# Antibody side chains against a bacterial DUF5678 protein

The target is a bacterial DUF5678 domain-containing protein, possibly just one domain of it. The site spans helical surface and neighbouring loops, and the binder is an antibody Fv, numbered sequentially along each chain. All structures and binding outcomes here are computed predictions, with none measured experimentally.

Target sequence: MFLGTFAMSNQIEKIKEIKRKYEKDWLAIDNVVAVGVGRTSDGSIGLIVSVKENAGKIRKQIPSKINGIVIEVQETGEIKAL

Starting Fv: VH: EVQLVESGGGLVQPGGSLRLSCAASGFTSSDSDFHWVRQAPGKGLEWVASIDPKDGETYYADSVKGRFTISADTSKNTAYLQMNSLRAEDTAVYYCARNADDDDDVDDEAMAYWGQGTLVTVSS VL: DIQMTQSPSSLSASVGDRVTITCRASQSKIPYLAWYQQKPGKAPKLLIYSIDYLLSGVPSRFSGSRSGTDFTLTISSLQPEDFATYYCQQFYGLTRSVTFGQGTKVEIK

In the starting model, light CDR-L1 and CDR-L2 lie against the target's helical residues Glu17, Ile18, Lys21, Tyr22, Asp25 and Trp26. The acidic heavy CDR-H3 follows the target loop from Pro63 to Gly68, while heavy Asp52, Asp55 and Glu57 form salt bridges with target Lys60. Each candidate is built on and compared with the reference, the best design so far.

## Light Ser50→Trp

With light Ser50→Trp, computed binding goes down sharply. The serine hydrogen-bonds to target Tyr22 and, through its backbone, to Lys21. With tryptophan, the Fv cannot be placed reliably at all, probably because the indole is too bulky for this spot.

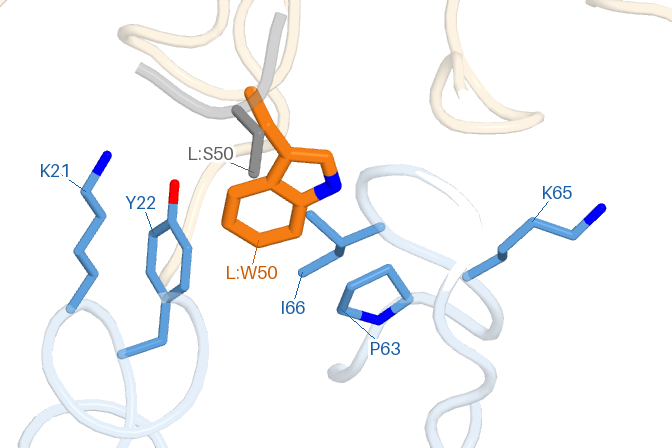
Light Ser50→Trp with target Lys21, Tyr22, Pro63, Lys65 and Ile66, showing the old side chain in gray, the new in orange and the target residues in blue. The close-ups each come from a single predicted structure, whose polar contacts are dashed; the description keeps to bonds found in a majority of the models.

## Heavy Asp104→Arg + light Ser50→Gly

Heavy Asp104→Arg + light Ser50→Gly gives a poorer predicted binder. The arginine only grazes target Lys65, where the aspartate made a backbone hydrogen bond, and heavy Asp105 loses its backbone pairing with target Asn67 and Gly68. The glycine lacks a hydroxyl but bonds to target Lys21 and Tyr22 through its backbone. Either a positive charge near a lysine or the missing hydroxyl could be responsible.

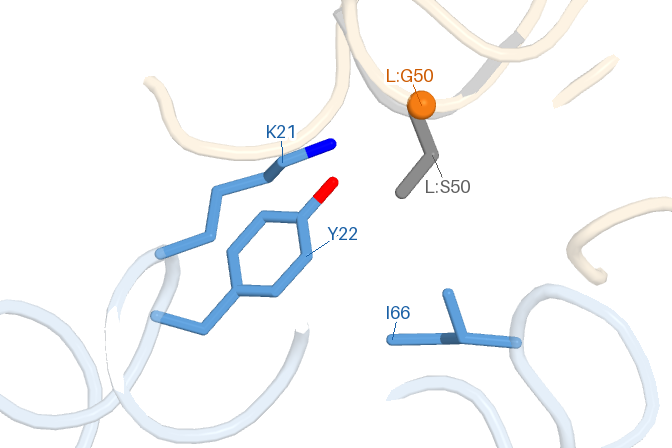
Light Ser50→Gly beside target Lys21, Tyr22 and Ile66.

## Heavy Glu57→Asp + light Asp52→Glu

The candidate with heavy Glu57→Asp + light Asp52→Glu underperforms in silico. The acids keep their salt bridges, to target Lys60 and Lys21 respectively, and the light one remains near the like-charged target Glu17. Light Tyr53, however, stops packing against target Ile18. Side-chain length may matter even when charge is conserved, though neither change is isolated.

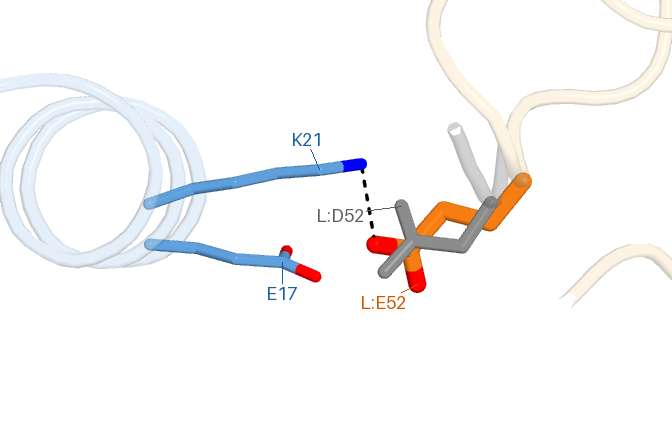
Light Asp52→Glu with target Glu17 and Lys21.

## Light Lys29→Ile

Light Lys29→Ile is predicted to bind more tightly. The CDR-L1 lysine has no persistent contact with the target, and the isoleucine merely brushes target Asp25, so direct contacts do not explain the gain. A branched hydrophobic residue might help settle the loop. This candidate becomes the reference.

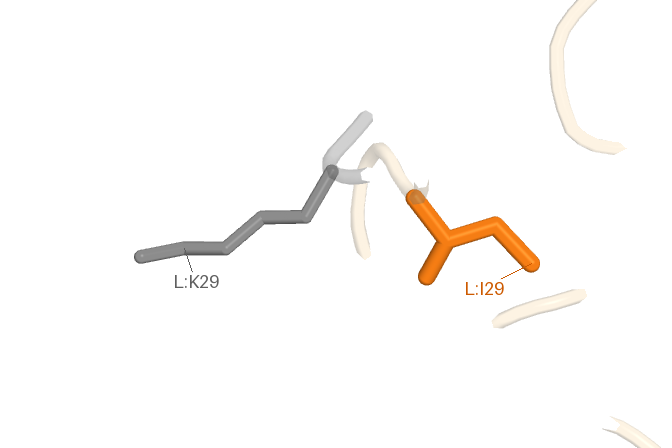
Light Lys29→Ile, with no target residue near enough to be drawn.

## Light Pro31→Gly

Light Pro31→Gly leaves computed binding about level. The proline packs against target Tyr22 and makes a backbone hydrogen bond to it. Glycine gives up the packing, keeps the bond and adds another to target Asp25, which may compensate. The reference retains proline.

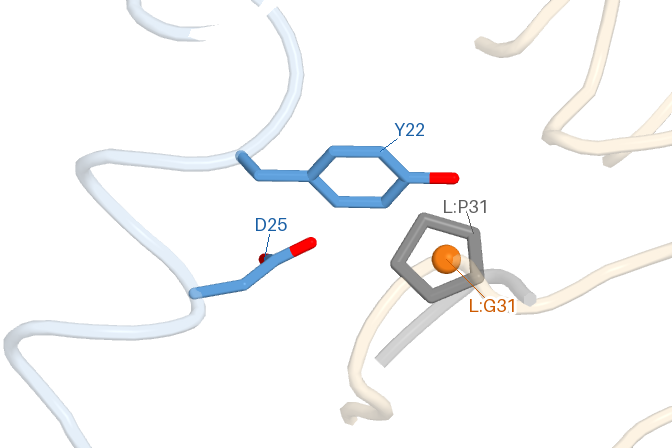
Light Pro31→Gly next to target Tyr22 and Asp25.

## Light Leu94→Pro

Predicted binding is essentially unchanged by light Leu94→Pro. In the reference, this CDR-L3 leucine hardly reaches target Gln61. Proline does pack against that glutamine, but the closer fit brings no evident benefit, and the change is not kept.

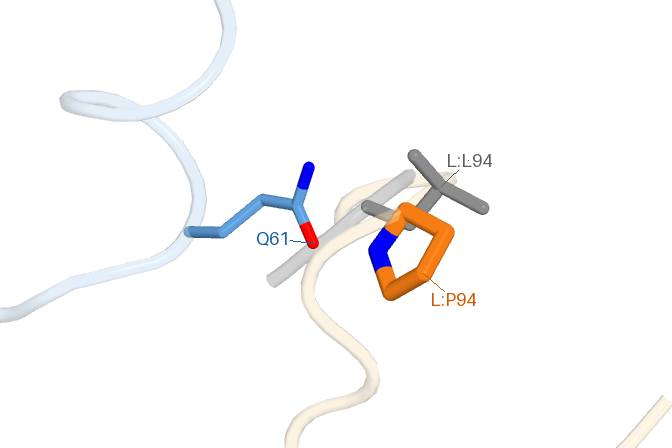
Light Leu94→Pro beside target Gln61.

## Light Ser50→Thr

Light Ser50→Thr makes a far poorer predicted binder. Threonine retains a hydroxyl, yet loses the serine's hydrogen bonds to target Lys21 and Tyr22 and only skims Tyr22 and Ile66. Heavy Asp102 and Asp105 also lose backbone bonds to target Lys65 and Asn67. Taken with the tryptophan result, this suggests a space too tight for even an extra methyl group.

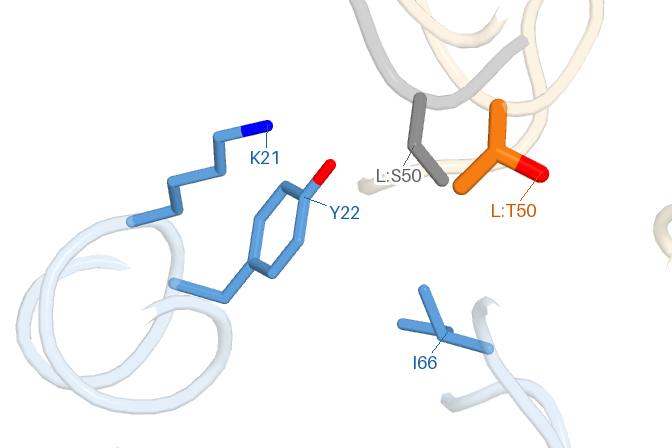
Light Ser50→Thr among target Lys21, Tyr22 and Ile66.

## Light Leu94→Gly

With light Leu94→Gly, the candidate performs much like the reference in silico. Glycine, like leucine, makes only glancing contact with target Gln61. The leucine side chain apparently contributes little, although it stays in the reference.

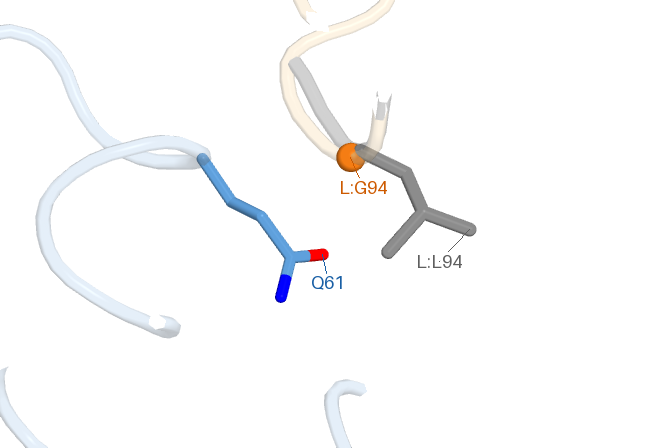
Light Leu94→Gly near target Gln61.

## Light Pro31→Ser + light Tyr53→His

Computed binding falls steeply with light Pro31→Ser + light Tyr53→His, and no dependable model of the complex emerges. In the reference, the proline rests on target Tyr22, while the tyrosine spans helix and loop, packing against target Glu17, Ile18, Lys21, Ile66 and Asn67. A smaller, more polar histidine could struggle to cover that surface. Since glycine is tolerated at light position 31, suspicion falls on the histidine, but the serine cannot be excluded.

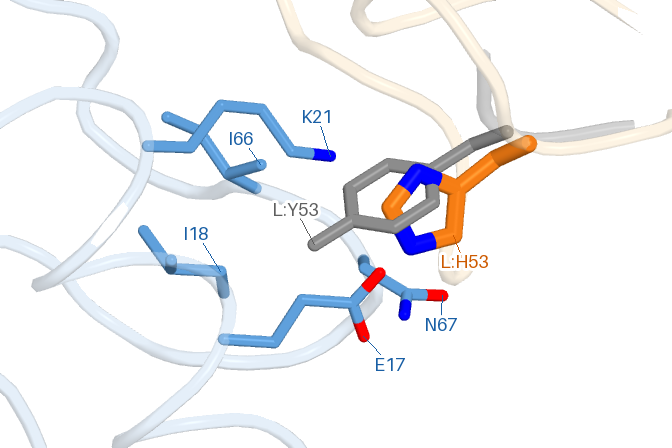
Light Tyr53→His with target Glu17, Ile18, Lys21, Ile66 and Asn67.

## Light Ile30→Met

The light Ile30→Met candidate is predicted to bind more weakly. Isoleucine nestles against target Tyr22, Asp25, Trp26 and Ile29, whereas methionine holds on to Asp25 and Ile29 but loses the aromatics. Both side chains are hydrophobic, so the compact, branched shape is probably what suits this patch.

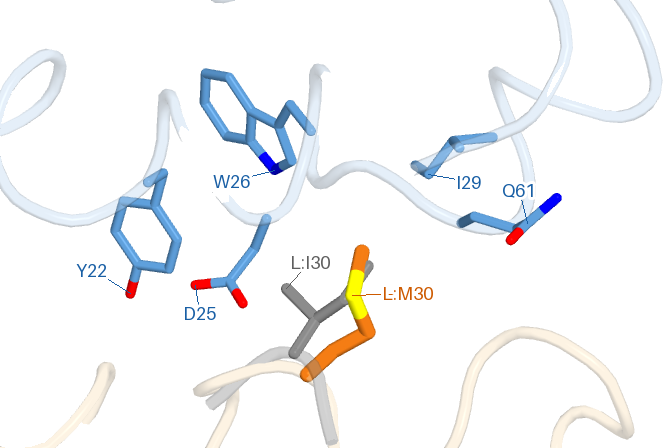
Light Ile30→Met amid target Tyr22, Asp25, Trp26, Ile29 and Gln61.

## Light Asp52→Gly

Light Asp52→Gly underperforms by a wide margin in silico. The aspartate's salt bridge to target Lys21 disappears, leaving glycine scarcely in contact with the lysine. That charge pair looks important, although glycine may also loosen CDR-L2.

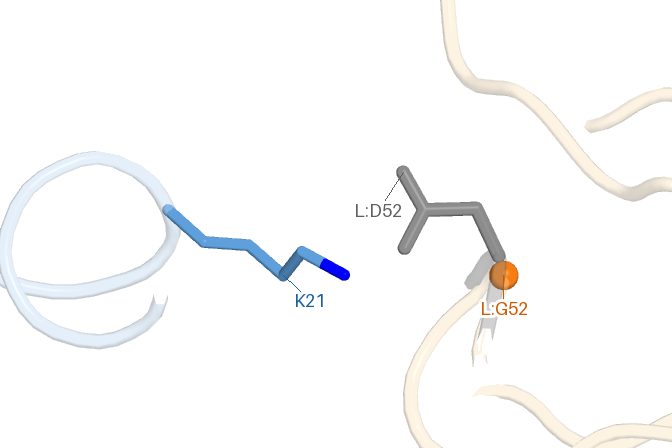
Light Asp52→Gly beside target Lys21.

## Light Arg96→Tyr

Light Arg96→Tyr makes no appreciable difference to predicted binding. The arginine packs against target Lys60 and hydrogen-bonds to its backbone, while tyrosine makes no lasting target contact. Perhaps those interactions only offset the cost of bringing positive charges together. The reference keeps arginine.

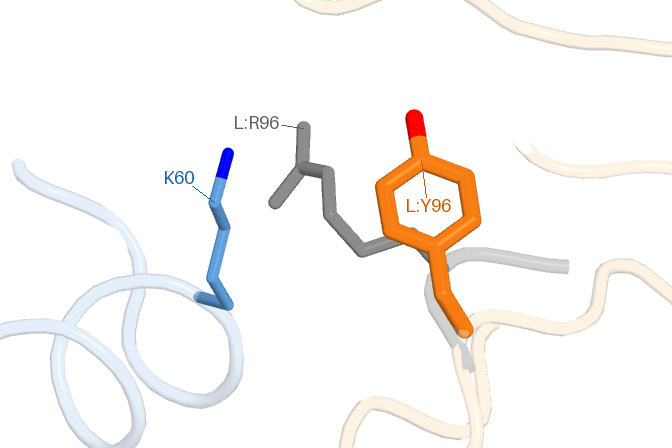
Light Arg96→Tyr with target Lys60.

## Light Tyr32→Phe

After light Tyr32→Phe, the Fv is predicted to bind much more weakly. The tyrosine hydrogen-bonds to target Trp26 and the backbone of Gln61, and packs against Tyr22, Gln61 and Pro63. Phenylalanine keeps only the Gln61 and Pro63 packing. Neighbouring light Ile30 also loses its packing on target Tyr22, and light Pro31 its backbone bond there. With only a hydroxyl removed, the likely reading is that this group anchors the ring and helps position CDR-L1.

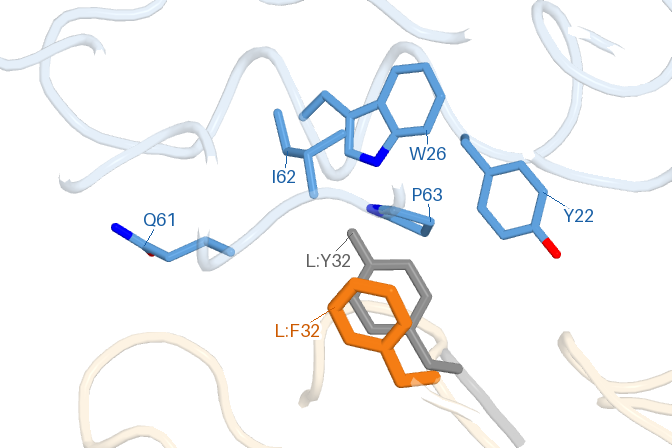
Light Tyr32→Phe surrounded by target Tyr22, Trp26, Gln61, Ile62 and Pro63.

## Heavy Ala110→Thr + light Leu94→Glu

Heavy Ala110→Thr + light Leu94→Glu outperforms the reference in silico. Neither alanine nor threonine engages the target consistently, and glutamate is as marginal against target Gln61 as leucine was. Elsewhere, the framework residue light Tyr49 gains packing against target Asn67. The local contacts offer no explanation, and neither change can take sole credit. Both enter the reference.

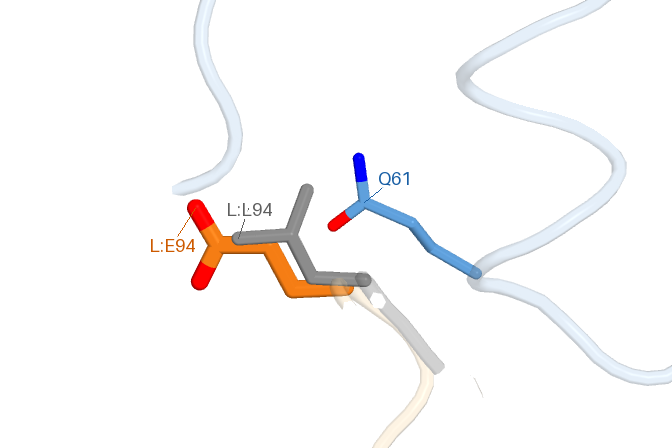
Light Leu94→Glu near target Gln61.

## Heavy Asp55→Ala + light Pro31→Gly

Computed binding holds roughly steady with heavy Asp55→Ala + light Pro31→Gly. Alanine removes a salt bridge to target Lys60, and the one from heavy Asp52 goes too, as does light Tyr49's packing on target Asn67. Glycine again trades packing on target Tyr22 for a backbone bond to Asp25. Given that glycine alone was neutral earlier, the acids around Lys60 seem partly redundant. Neither change is carried forward.

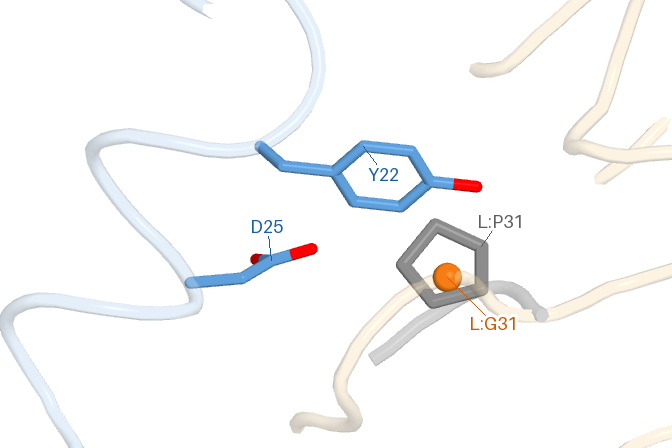
Light Pro31→Gly with target Tyr22 and Asp25.

## Light Gly93→Asn

Light Gly93→Asn yields a poorer predicted binder. Glycine sits at the fringe of target Lys60 and Gln61, while asparagine packs against Gln61 and hydrogen-bonds to it. However, light Tyr49 loses its packing on target Asn67, and light Tyr53 its hydrogen bond to target Glu17. The new contact may shift the light chain at the expense of CDR-L2.

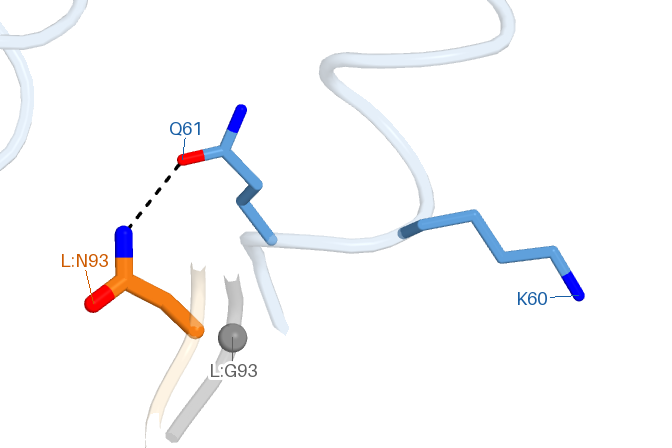
Light Gly93→Asn beside target Lys60 and Gln61.

## Heavy Glu109→Ile

With heavy Glu109→Ile, computed binding goes up. Both side chains pack against target Pro63, but isoleucine offers the proline ring a nonpolar partner with no charge to desolvate. Heavy Asp101 gains a backbone hydrogen bond to target Lys65, heavy Val106 pairs its backbone with that of target Asn67, and light Ser50 adds a hydrogen bond to target Lys21. CDR-H3 plausibly seats better along the loop, and the change is kept.

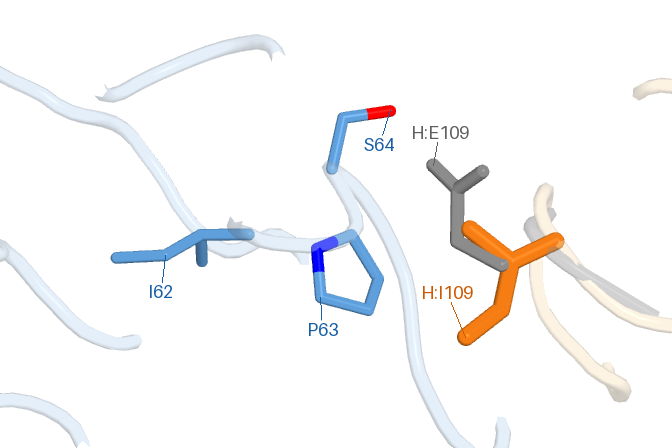
Heavy Glu109→Ile with target Ile62, Pro63 and Ser64.

## The resulting Fv

The best design overall carries light Lys29→Ile + light Leu94→Glu + heavy Glu109→Ile + heavy Ala110→Thr. It is a far better predicted binder than the starting Fv, with a confidently modelled interface.

Final Fv: VH: EVQLVESGGGLVQPGGSLRLSCAASGFTSSDSDFHWVRQAPGKGLEWVASIDPKDGETYYADSVKGRFTISADTSKNTAYLQMNSLRAEDTAVYYCARNADDDDDVDDITMAYWGQGTLVTVSS VL: DIQMTQSPSSLSASVGDRVTITCRASQSIIPYLAWYQQKPGKAPKLLIYSIDYLLSGVPSRFSGSRSGTDFTLTISSLQPEDFATYYCQQFYGETRSVTFGQGTKVEIK

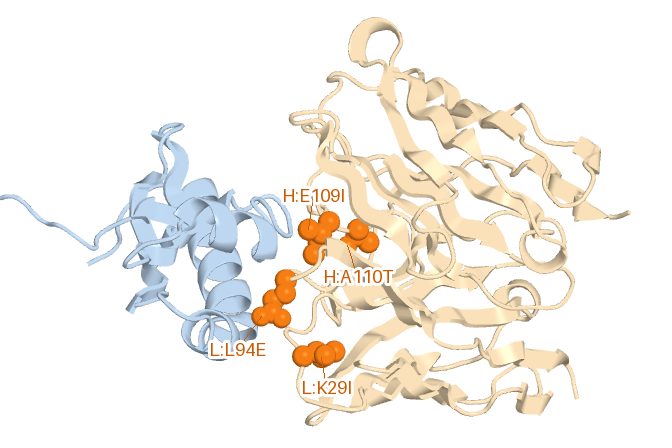
The whole final complex, with the target in pale blue, the binder in pale orange and side chains that differ from the start as orange spheres.

## What this target wants from a binder

The predictions favor a closely fitted light chain around target Lys21, Tyr22 and Trp26. That means a branched hydrophobe at light 30, tyrosine with its hydroxyl at light 32, a small serine at light 50 and an acid at light 52 to pair with Lys21. Tyrosine at light 53, bridging target Ile18 and Ile66, also looks worth keeping, though it was never changed alone.

Along the target loop, they favor a CDR-H3 that makes backbone hydrogen bonds to Lys65, Asn67 and Gly68, with isoleucine at heavy 109 against Pro63. At the margins, isoleucine at light 29 and the combination of heavy Thr110 and light Glu94 improve predicted binding for reasons that remain unclear. Light 31, 94 and 96 allow some variation, as does the acidic cluster facing target Lys60.

The predictions argue against enlarging light Ser50, removing the hydroxyl of light Tyr32 or the charge of light Asp52, and placing methionine at light 30 or asparagine at light 93. On this surface, even a conservative change or an added hydrogen bond can lower computed binding when neighbouring contacts give way.